# Interface replacements in an antibody Fv modelled against a Blastomonas Rieske protein

A loop leucine, approached by both antibody chains, was the most distinctive residue of the site on the target, a Rieske domain-containing protein from Blastomonas. All structures and outcomes here were computed, with a predicted interface deciding each comparison in place of an assay.

Target sequence: MTFTPVTPSDIAPGTTRFVQHEGAAFLVVRDGDGRVHALDGLCSHALLPLAGARVRRGHVICPHHGARFDITTGAAKGPPAHCGVSHYPAQEKDGMIELDLNP

Starting Fv: VH: QVQLQQSGPRLVRPSQTLSLTCAISGDPSSGKVIFWSWIRQSPSRGLEWLGRTLLRPSGRNDYAVSVKSRITVNPDTSRNQFTLQLNSVTPEDTALYYCAREVVILDGGTYSYFDYWGQGTLVTVSS VL: QSALTQPASVSGSPGQSITISCTGTSSEFRSIDGVNWYQQHPDKAPKVLLYEVTKRPSGVSSRFSGSKSGNTASLTISGLQAEDQADYHCSSLLRNNDVVFGGGTKLTVL

Structure prediction before any mutation:
């Protein structure tokens, strides 16, 4: 679809960044291998921001109740989450991380 | 500012599906998390929140426990609009239906409020 | 029954102050800090007056103010005017992320 720049590419490996863009929140993830991923910024278990989520073994961990989501699919990895979060195609271009917000 | 324009049938037969559309126009505020909700109002039940959508093709939807088994809210990002579908309606679903913009406040906890509302559509469910 | 309880009606005379209460009454109630207030005139959609108990959106008169004590939020209208005659609804986000509204309060300006 169409990629939109949402945040600079200065995200360290193994960390996440919470980004708000045009009425929505996203969690941008740089994994240990340096690849970028993007998820819905709100935990599916609760209407709570994933800001400060840690990346562990291919999952992000919600800091509020410990819900875990796969960084490549957004799929939930059990309770307390019952369903996953949305995953967005992500790429790096011209010093920016870009997301396809309408896949 | 944001305007919400509702459309859809005003008479629905029992057991059928109630369908309404809300079209959004105007420039949304940056820096906020925005959901789009359906709310209905009847003399016996007052205001009832029905569900919300993030307005993305793969976006999040939440539905009120009371209608969760019968409701779908569908975003249409290409037309900047969203729809309500309420299945298997009965006369108790007769109400004035509103769409509304829901602002989610993330600082200090999670809260929300509705800052813009559509004009309302009175839907009657009867034979 | 709603998780938020309001009086069915209140009345006041022009120039007076009146207060409408909204009390959280169920285990599903998340927090008093998230209570909002809406004004609804006949045949009109609700309009937000306050959010997060005390915060007033741009364009809302300072005659509308909010407060809280325990699990009760209060809307106060000072300098009551004829156009304040309307229904007033409180709302809050529940623990399960549903939104609940109070039963509404009809304000009559005498």

Numbering is sequential along each chain and follows no antibody scheme. Binder residues are labelled heavy-chain or light-chain, and unlabelled numbered residues belong to the target. Each variant was made from and compared with the template, the best design up to that point.

Initially, the loop leucine, Leu47, lay against heavy-chain Phe35, Arg60 and Thr110 and light-chain Leu93 and Asn97. Elsewhere, CDR-H1 met Gln20 and Gly23, and CDR-H2 reached Ala24 and Ser86.

## Backbone hydrogen bonds at the heavy-chain loops

Heavy-chain S58G removed the side chain of a CDR-H2 serine whose backbone hydrogen-bonded to Ser86. Following this replacement, the complex showed essentially unchanged predicted binding, and the template was kept. Glycine made the same bond, which suggested that the hydroxyl contributed little in this setting.

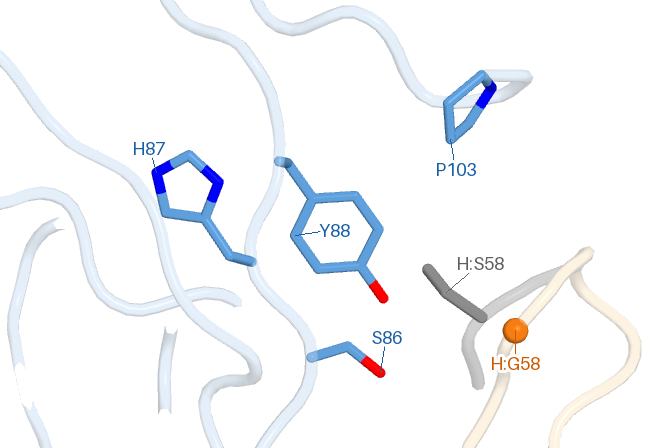
Heavy-chain S58G, with the old residue in gray, the new in orange, and target Ser86, His87, Tyr88 and Pro103 in blue. In every panel, a dashed line is a polar contact in that particular model; a bond that most other predictions lack is treated as absent in the text.

In CDR-H1, heavy-chain I34P replaced an isoleucine that rested on Gly23 and shared a backbone-to-backbone hydrogen bond with it. Once proline was in the sequence, predicted affinity was far lower. The variant could not be placed reliably on the target. Proline lacks an amide hydrogen and restricts the backbone, so it may have disrupted the pairing with Gly23.

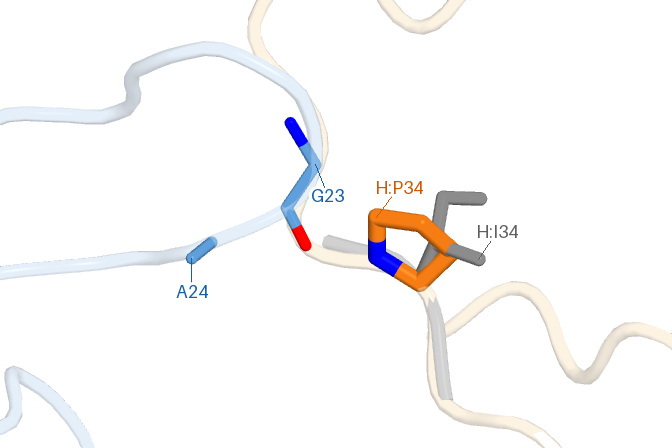
Heavy-chain I34P laid onto the template's pose, beside target Gly23 and Ala24.

Heavy-chain T110R altered a CDR-H3 threonine that lay against Leu47 and hydrogen-bonded to its backbone. Carrying arginine, the binder formed a weaker predicted interaction than the template did. Its pose was uncertain, but a long, charged side chain plausibly fitted poorly beside the leucine.

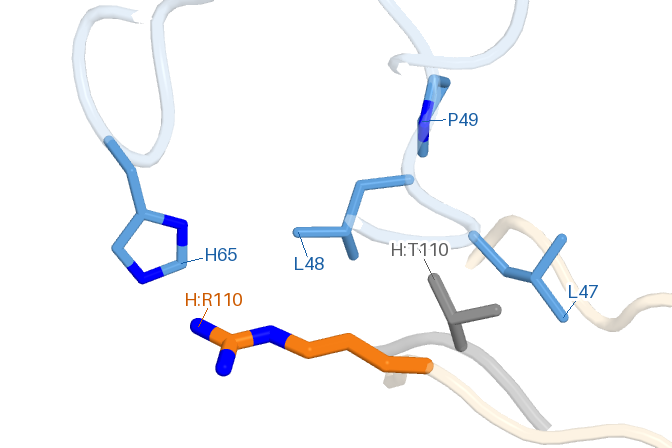
Heavy-chain T110R with target Leu47, Leu48, Pro49 and His65.

## CDR-H2 and the target strands

Heavy-chain P57V exchanged a proline that only grazed Asn102 and Pro103. Following the replacement, the complex showed improved predicted binding, and this variant became the template. Valine settled against Ala24, Phe26, Tyr88 and Leu101, a largely hydrophobic patch suited to a branched aliphatic side chain. Heavy-chain Arg56 gained contact with Glu22 and a backbone hydrogen bond to Asn102, while the backbone of heavy-chain Ser58 bonded to Tyr88. Both nonpolar burial and a better-seated loop probably contributed.

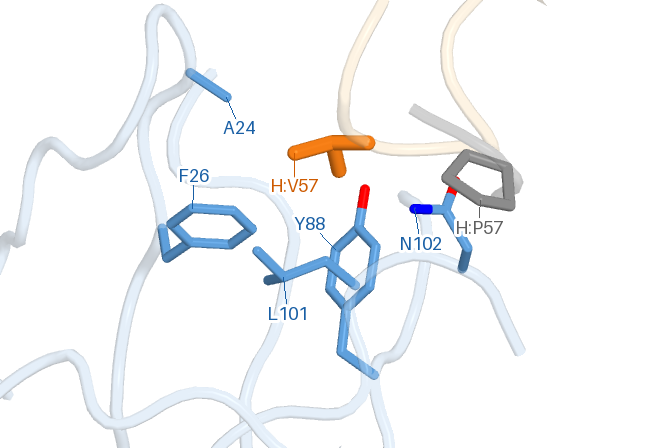
Heavy-chain P57V, with the earlier binder laid onto the new pose, among target Ala24, Phe26, Tyr88 and Leu101.

Heavy-chain L54Y replaced a leucine in contact with Ala24. Once tyrosine was in the sequence, predicted affinity was higher, and the replacement was carried forward. Tyrosine retained the Ala24 contact and added hydrogen bonds to Asp40 and the Ala25 backbone. Its longer reach and polar tip apparently outweighed two losses: the contact of heavy-chain Leu106 with Leu42, and the bond from light-chain Arg30 to the Ala46 backbone.

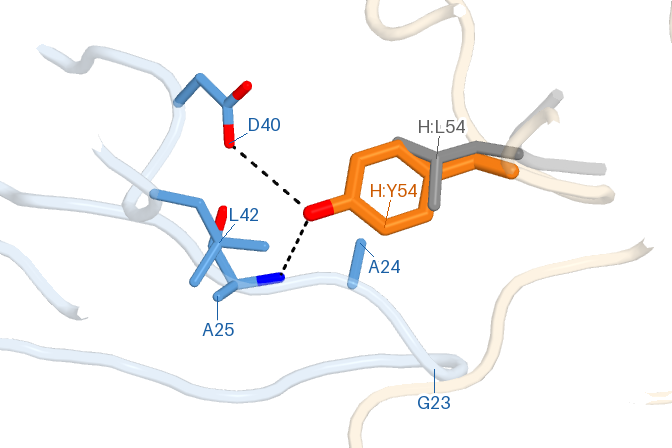
Heavy-chain L54Y with target Ala24, Ala25 and Asp40.

## CDR-H1 beside Gln20

Heavy-chain K32N changed a lysine that brushed Gln20, Gly23 and Ala24. Carrying asparagine, the binder formed a predicted interaction that roughly matched that of the template, which was retained. Asparagine made only glancing contact with Gln20 and Gly23, and heavy-chain Val33 lost its contact with Gln20. The position appeared to be peripheral.

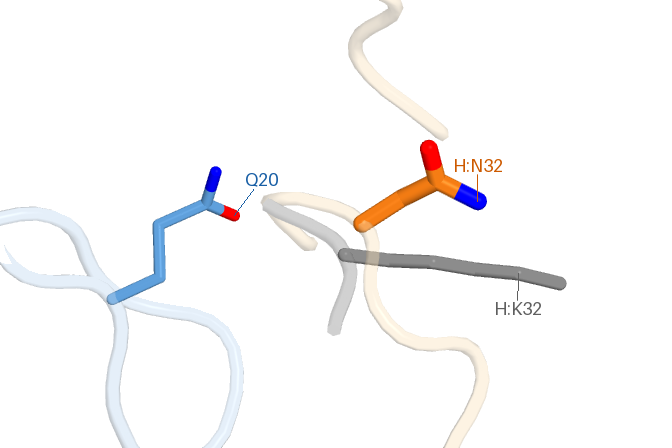
Heavy-chain K32N beside target Gln20.

Heavy-chain G31D put an acidic side chain on a glycine that lightly touched Gln20. Following this replacement, modelled binding was about the same, and the template stood. The aspartate's backbone hydrogen-bonded to Gln20, while heavy-chain Val33 again lost contact with that residue. The two changes may have cancelled, or both may have mattered little.

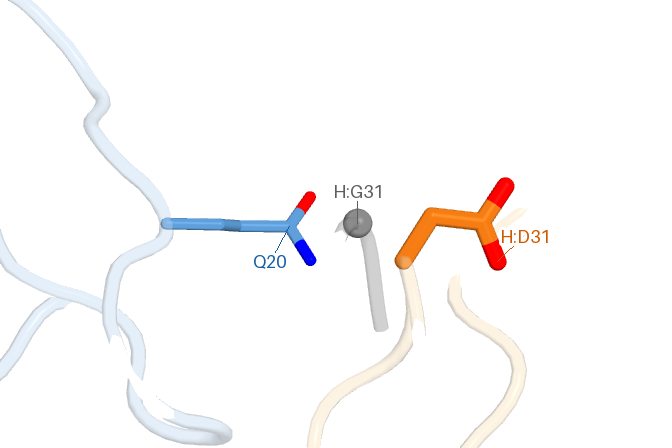
Heavy-chain G31D beside target Gln20.

## CDR-H2 near Ser86 and Asp40

Heavy-chain G59A added a methyl group to a glycine whose backbone bonded to Ser86. With alanine in the sequence, predicted affinity was lower. Alanine only skimmed Ser86 and Pro103, heavy-chain Tyr54 lost its bond to Ala25, and heavy-chain Arg56 lost contacts with Glu22 and Asn102. New contacts from heavy-chain Ser58 to Tyr88 and from heavy-chain Arg60 to Cys43 did not compensate. The loop may have needed the small size or backbone freedom of glycine.

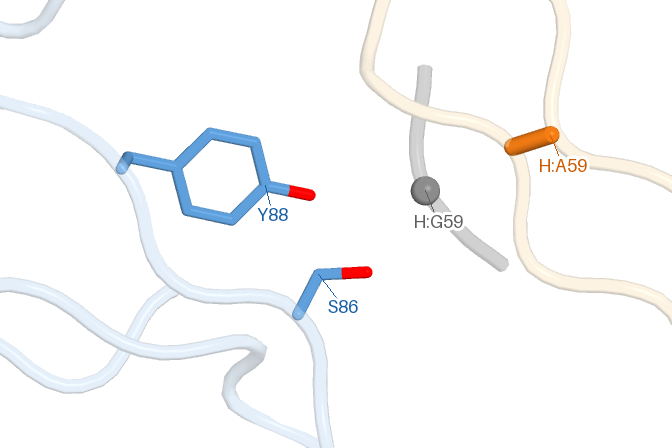
Heavy-chain G59A with target Ser86 and Tyr88.

Heavy-chain Y54K replaced the tyrosine that touched Ala24 and bonded to Ala25 and Asp40. Carrying lysine, the binder was predicted to interact about as strongly as the template, so tyrosine stayed. Lysine formed a salt bridge with Asp40, and heavy-chain Leu106 regained Leu42, although heavy-chain Val33, Phe35 and Arg56 lost packing against target Gln20, Leu47 and Glu22, respectively. A charge pair with Asp40 seemed able to stand in for the tyrosine's hydrogen bonds.

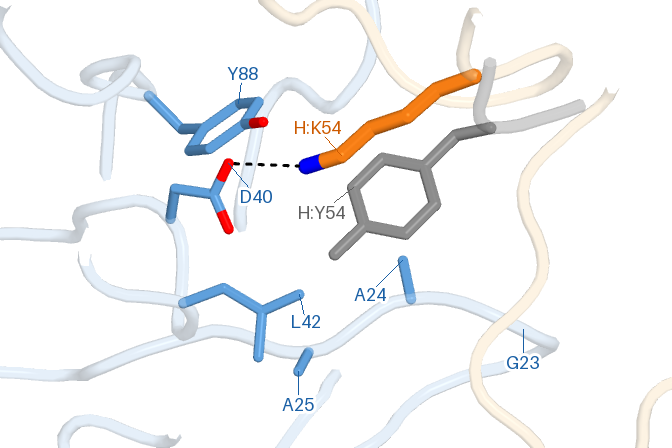
Heavy-chain Y54K with target Ala24, Ala25, Asp40 and Leu42.

## Heavy-chain side chains from Gly23 to Pro49

Heavy-chain I34N made a polar residue of the isoleucine that lay on Gly23 and paired with its backbone. Following the replacement, predicted binding was essentially unchanged, and the template was kept. The backbone bond survived without the side-chain packing. Heavy-chain Thr77 met Asn102 as heavy-chain Arg56 lost its bond there, and light-chain Arg30 bonded to Ala46. Together with the proline variant, this suggested that the main chain mattered most at this position.

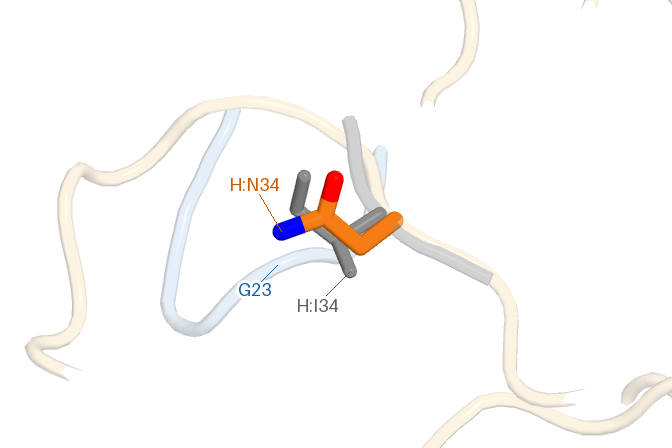
Heavy-chain I34N beside target Gly23.

In CDR-H3, heavy-chain L106Y enlarged a leucine that sat against Phe18 and Pro49. Once tyrosine was in place, computed affinity was lower. Tyrosine kept Pro49 and hydrogen-bonded to the Leu47 backbone but gave up Phe18, and heavy-chain Val33 lost Gln20. The new polar bond probably did not repay the loss of leucine's hydrophobic fit.

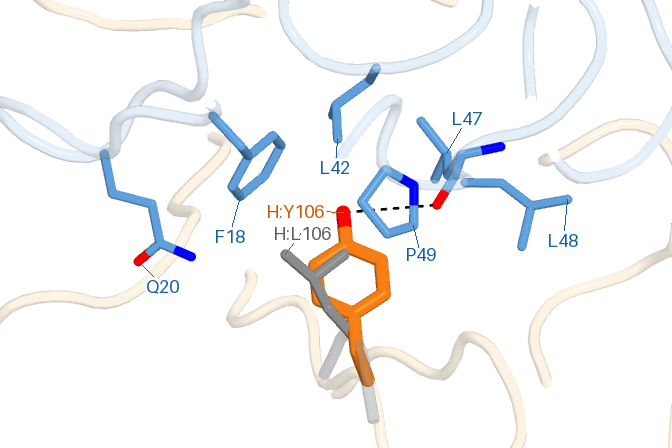
Heavy-chain L106Y with target Phe18, Leu47 and Pro49.

Heavy-chain Y54A cut back the tyrosine that engaged Ala24, Ala25 and Asp40. Carrying alanine, the binder formed a far weaker predicted interaction than the template did. Alanine had no persistent contact with the target, heavy-chain Arg56 lost contacts with Glu22 and Asn102, and heavy-chain Val57 lost Leu101. A side chain reaching Asp40 therefore appeared to help seat CDR-H2.

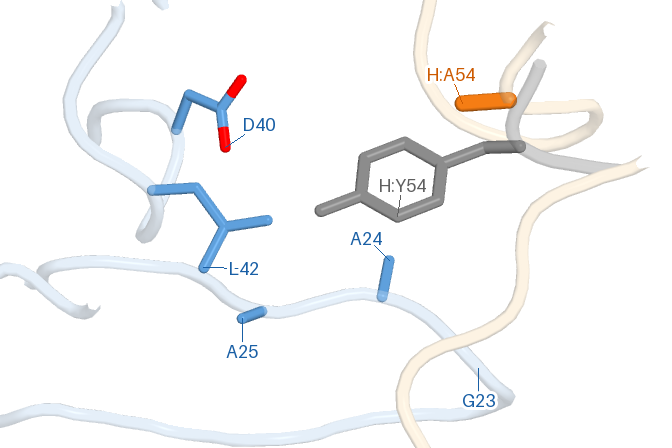
Heavy-chain Y54A with target Ala24, Ala25 and Asp40.

## CDR-L3 at the Leu47 loop

Light-chain N97G removed an asparagine that contacted Ala46 and Leu47 and hydrogen-bonded to the Leu47 backbone. Following this replacement, the complex showed improved predicted binding, and the variant became the template. Glycine hardly touched either residue, and light-chain Leu93 also lost Leu47. However, heavy-chain Arg60 came to rest against Asp40, and light-chain Arg30 bonded to the Ala46 backbone. The local contacts did not explain the gain, although a smaller, more flexible residue may have let the Fv settle better elsewhere.

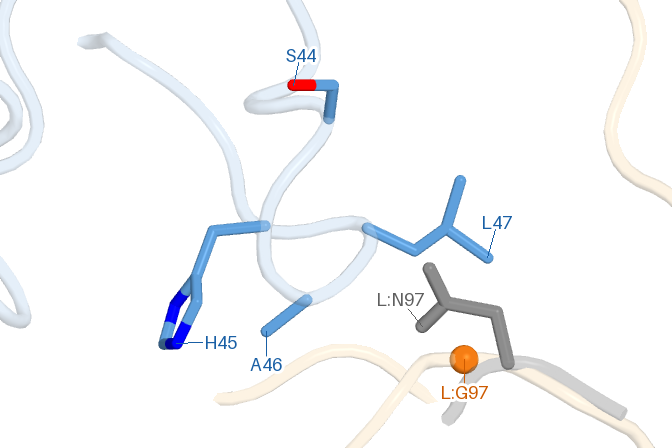
Light-chain N97G with target Ser44, His45, Ala46 and Leu47.

## CDR-H1 and CDR-H2 around the Ala24 strand

Heavy-chain V57P restored proline in place of the valine that lay against Ala24, Phe26, Tyr88 and Leu101. Once proline was back, predicted affinity was far lower. Only a faint contact with Leu101 remained at this position. Heavy-chain Arg56 lost its packing and salt bridge with Glu22, and heavy-chain Tyr54 lost Gly23. This supported the inference that valine both filled the hydrophobic patch and helped position its neighbours.

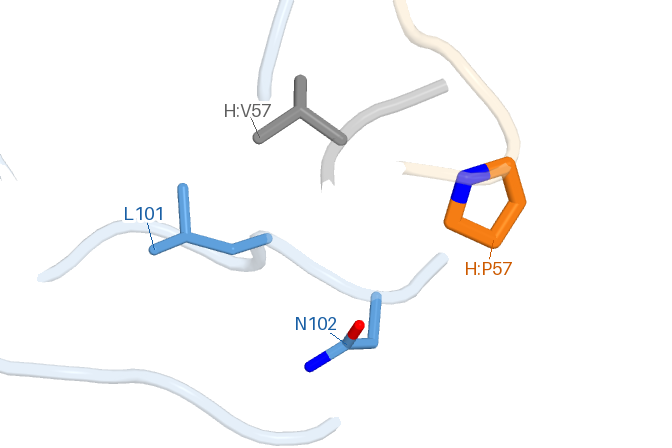
Heavy-chain V57P, with the earlier binder laid onto the new pose, near target Leu101 and Asn102.

Heavy-chain V33Y put a large aromatic residue where valine had touched Gln20. Carrying it, the binder formed a much weaker modelled interaction than the template did. The pose shifted, and the new tyrosine contacted Ala24, Ala25, Asp40 and Leu42, hydrogen-bonding to Asp40 and the Ala25 backbone. Heavy-chain Arg60 gained Cys43 and Ser44, but heavy-chain Tyr54 lost Gly23 and Ala24, and heavy-chain Ile34 lost its backbone bond to Gly23. The two tyrosines probably competed for one site.

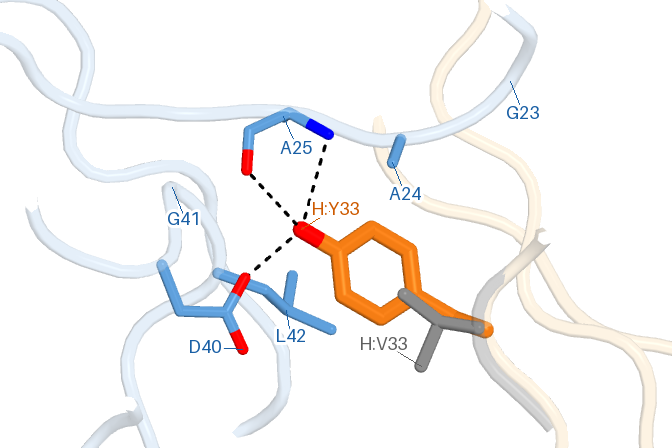
Heavy-chain V33Y, with the earlier binder laid onto the new pose, near target Ala24, Ala25, Asp40 and Leu42.

Heavy-chain G59V introduced a branched side chain at the glycine bonded to Ser86. Following the replacement, the complex showed impaired predicted binding. That backbone bond persisted and light-chain Leu93 regained Leu47, but heavy-chain Ser58 lost hydrogen bonds to Tyr88 and Leu101, and heavy-chain Tyr54 lost Gly23. As with alanine, the cost seemed to lie in disturbing the surrounding loop.

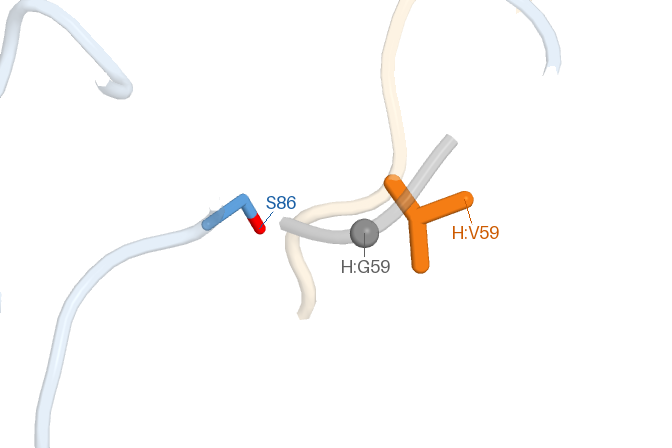
Heavy-chain G59V beside target Ser86.

Heavy-chain Y54Q substituted a neutral amide for the tyrosine that covered Gly23 and Ala24 and bonded to Ala25 and Asp40. With glutamine in the sequence, predicted affinity was lower. Glutamine merely brushed Gly23 and Ala24, while heavy-chain Arg56 and Arg60 lost packing against target Glu22 and Asp40, respectively. Polarity alone was apparently insufficient, since tyrosine and lysine had both engaged Asp40 and glutamine did not.

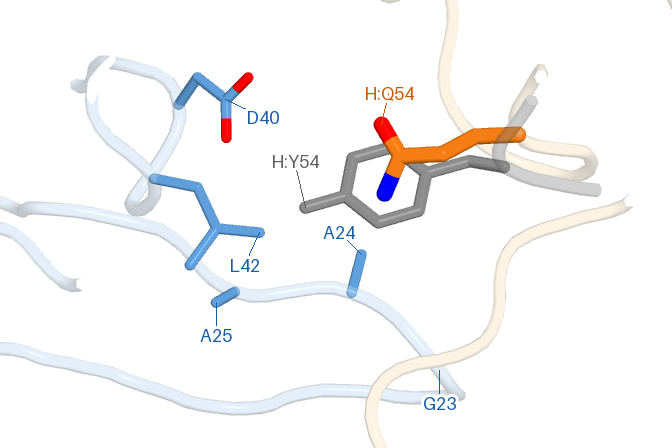
Heavy-chain Y54Q with target Gly23, Ala24, Ala25 and Asp40.

## CDR-L1 beside Ala46

Light-chain R30N shortened an arginine that hydrogen-bonded to the Ala46 backbone. Carrying asparagine, the binder formed a predicted interaction on a par with that of the template, which was retained. Asparagine found no lasting partner on the target, and heavy-chain Arg60 lost its packing against Asp40. New contacts from heavy-chain Val33 to Ala25 and from light-chain Leu93 to Leu47 may have offset these losses.

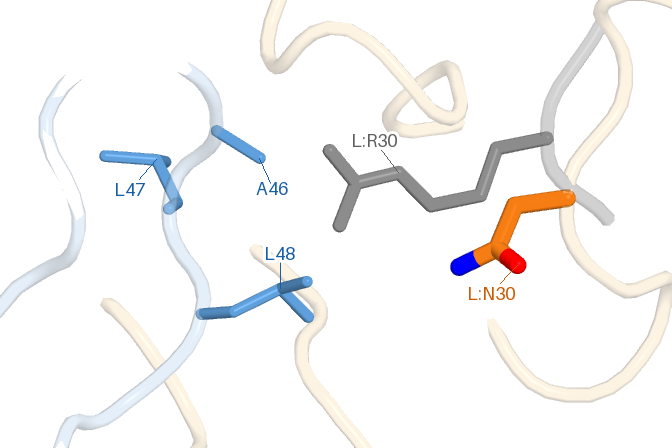
Light-chain R30N with target Ala46, Leu47 and Leu48.

## The whole interface

The best design carried heavy-chain P57V and L54Y and light-chain N97G. It ranked far above the starting Fv in predicted binding, and its interface was modelled with confidence.

Final Fv: VH: QVQLQQSGPRLVRPSQTLSLTCAISGDPSSGKVIFWSWIRQSPSRGLEWLGRTYLRVSGRNDYAVSVKSRITVNPDTSRNQFTLQLNSVTPEDTALYYCAREVVILDGGTYSYFDYWGQGTLVTVSS VL: QSALTQPASVSGSPGQSITISCTGTSSEFRSIDGVNWYQQHPDKAPKVLLYEVTKRPSGVSSRFSGSKSGNTASLTISGLQAEDQADYHCSSLLRNGDVVFGGGTKLTVL

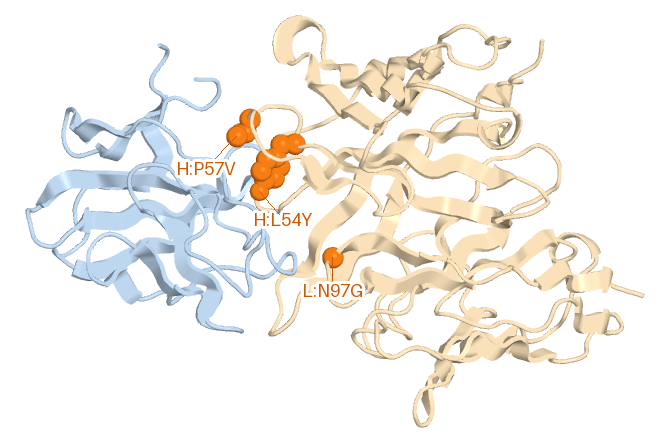
The final complex, with the target in pale blue, the binder in pale orange, and side chains that differ from the start as orange spheres.

The predictions favored an interface built around CDR-H2. Heavy-chain position 57 was well served by valine, a compact hydrophobic residue facing Ala24, Phe26, Tyr88 and Leu101. Heavy-chain position 54 called for a long side chain able to bond with Asp40, either tyrosine or lysine, and heavy-chain position 59 did best as glycine. Around these, heavy-chain Arg56 and Arg60 formed salt bridges with target Glu22 and Asp40, respectively, although neither arginine was varied.

Across the rest of the site, the favored design covered Leu47 with heavy-chain Phe35 and Thr110, set heavy-chain Leu106 against Phe18 and Pro49, and had glycine at light-chain position 97. Heavy-chain position 34 appeared to need a backbone free to pair with Gly23. Heavy-chain positions 31, 32 and 58 and light-chain position 30 each tolerated the one replacement tried.

In the heavy chain, the predictions argued against proline at 34 or 57, alanine or valine at 59, residues that failed to engage Asp40 at 54, and the larger side chains tried at 33, 106 and 110. An added hydrogen bond was favored only when the rest of the interface stayed largely in place.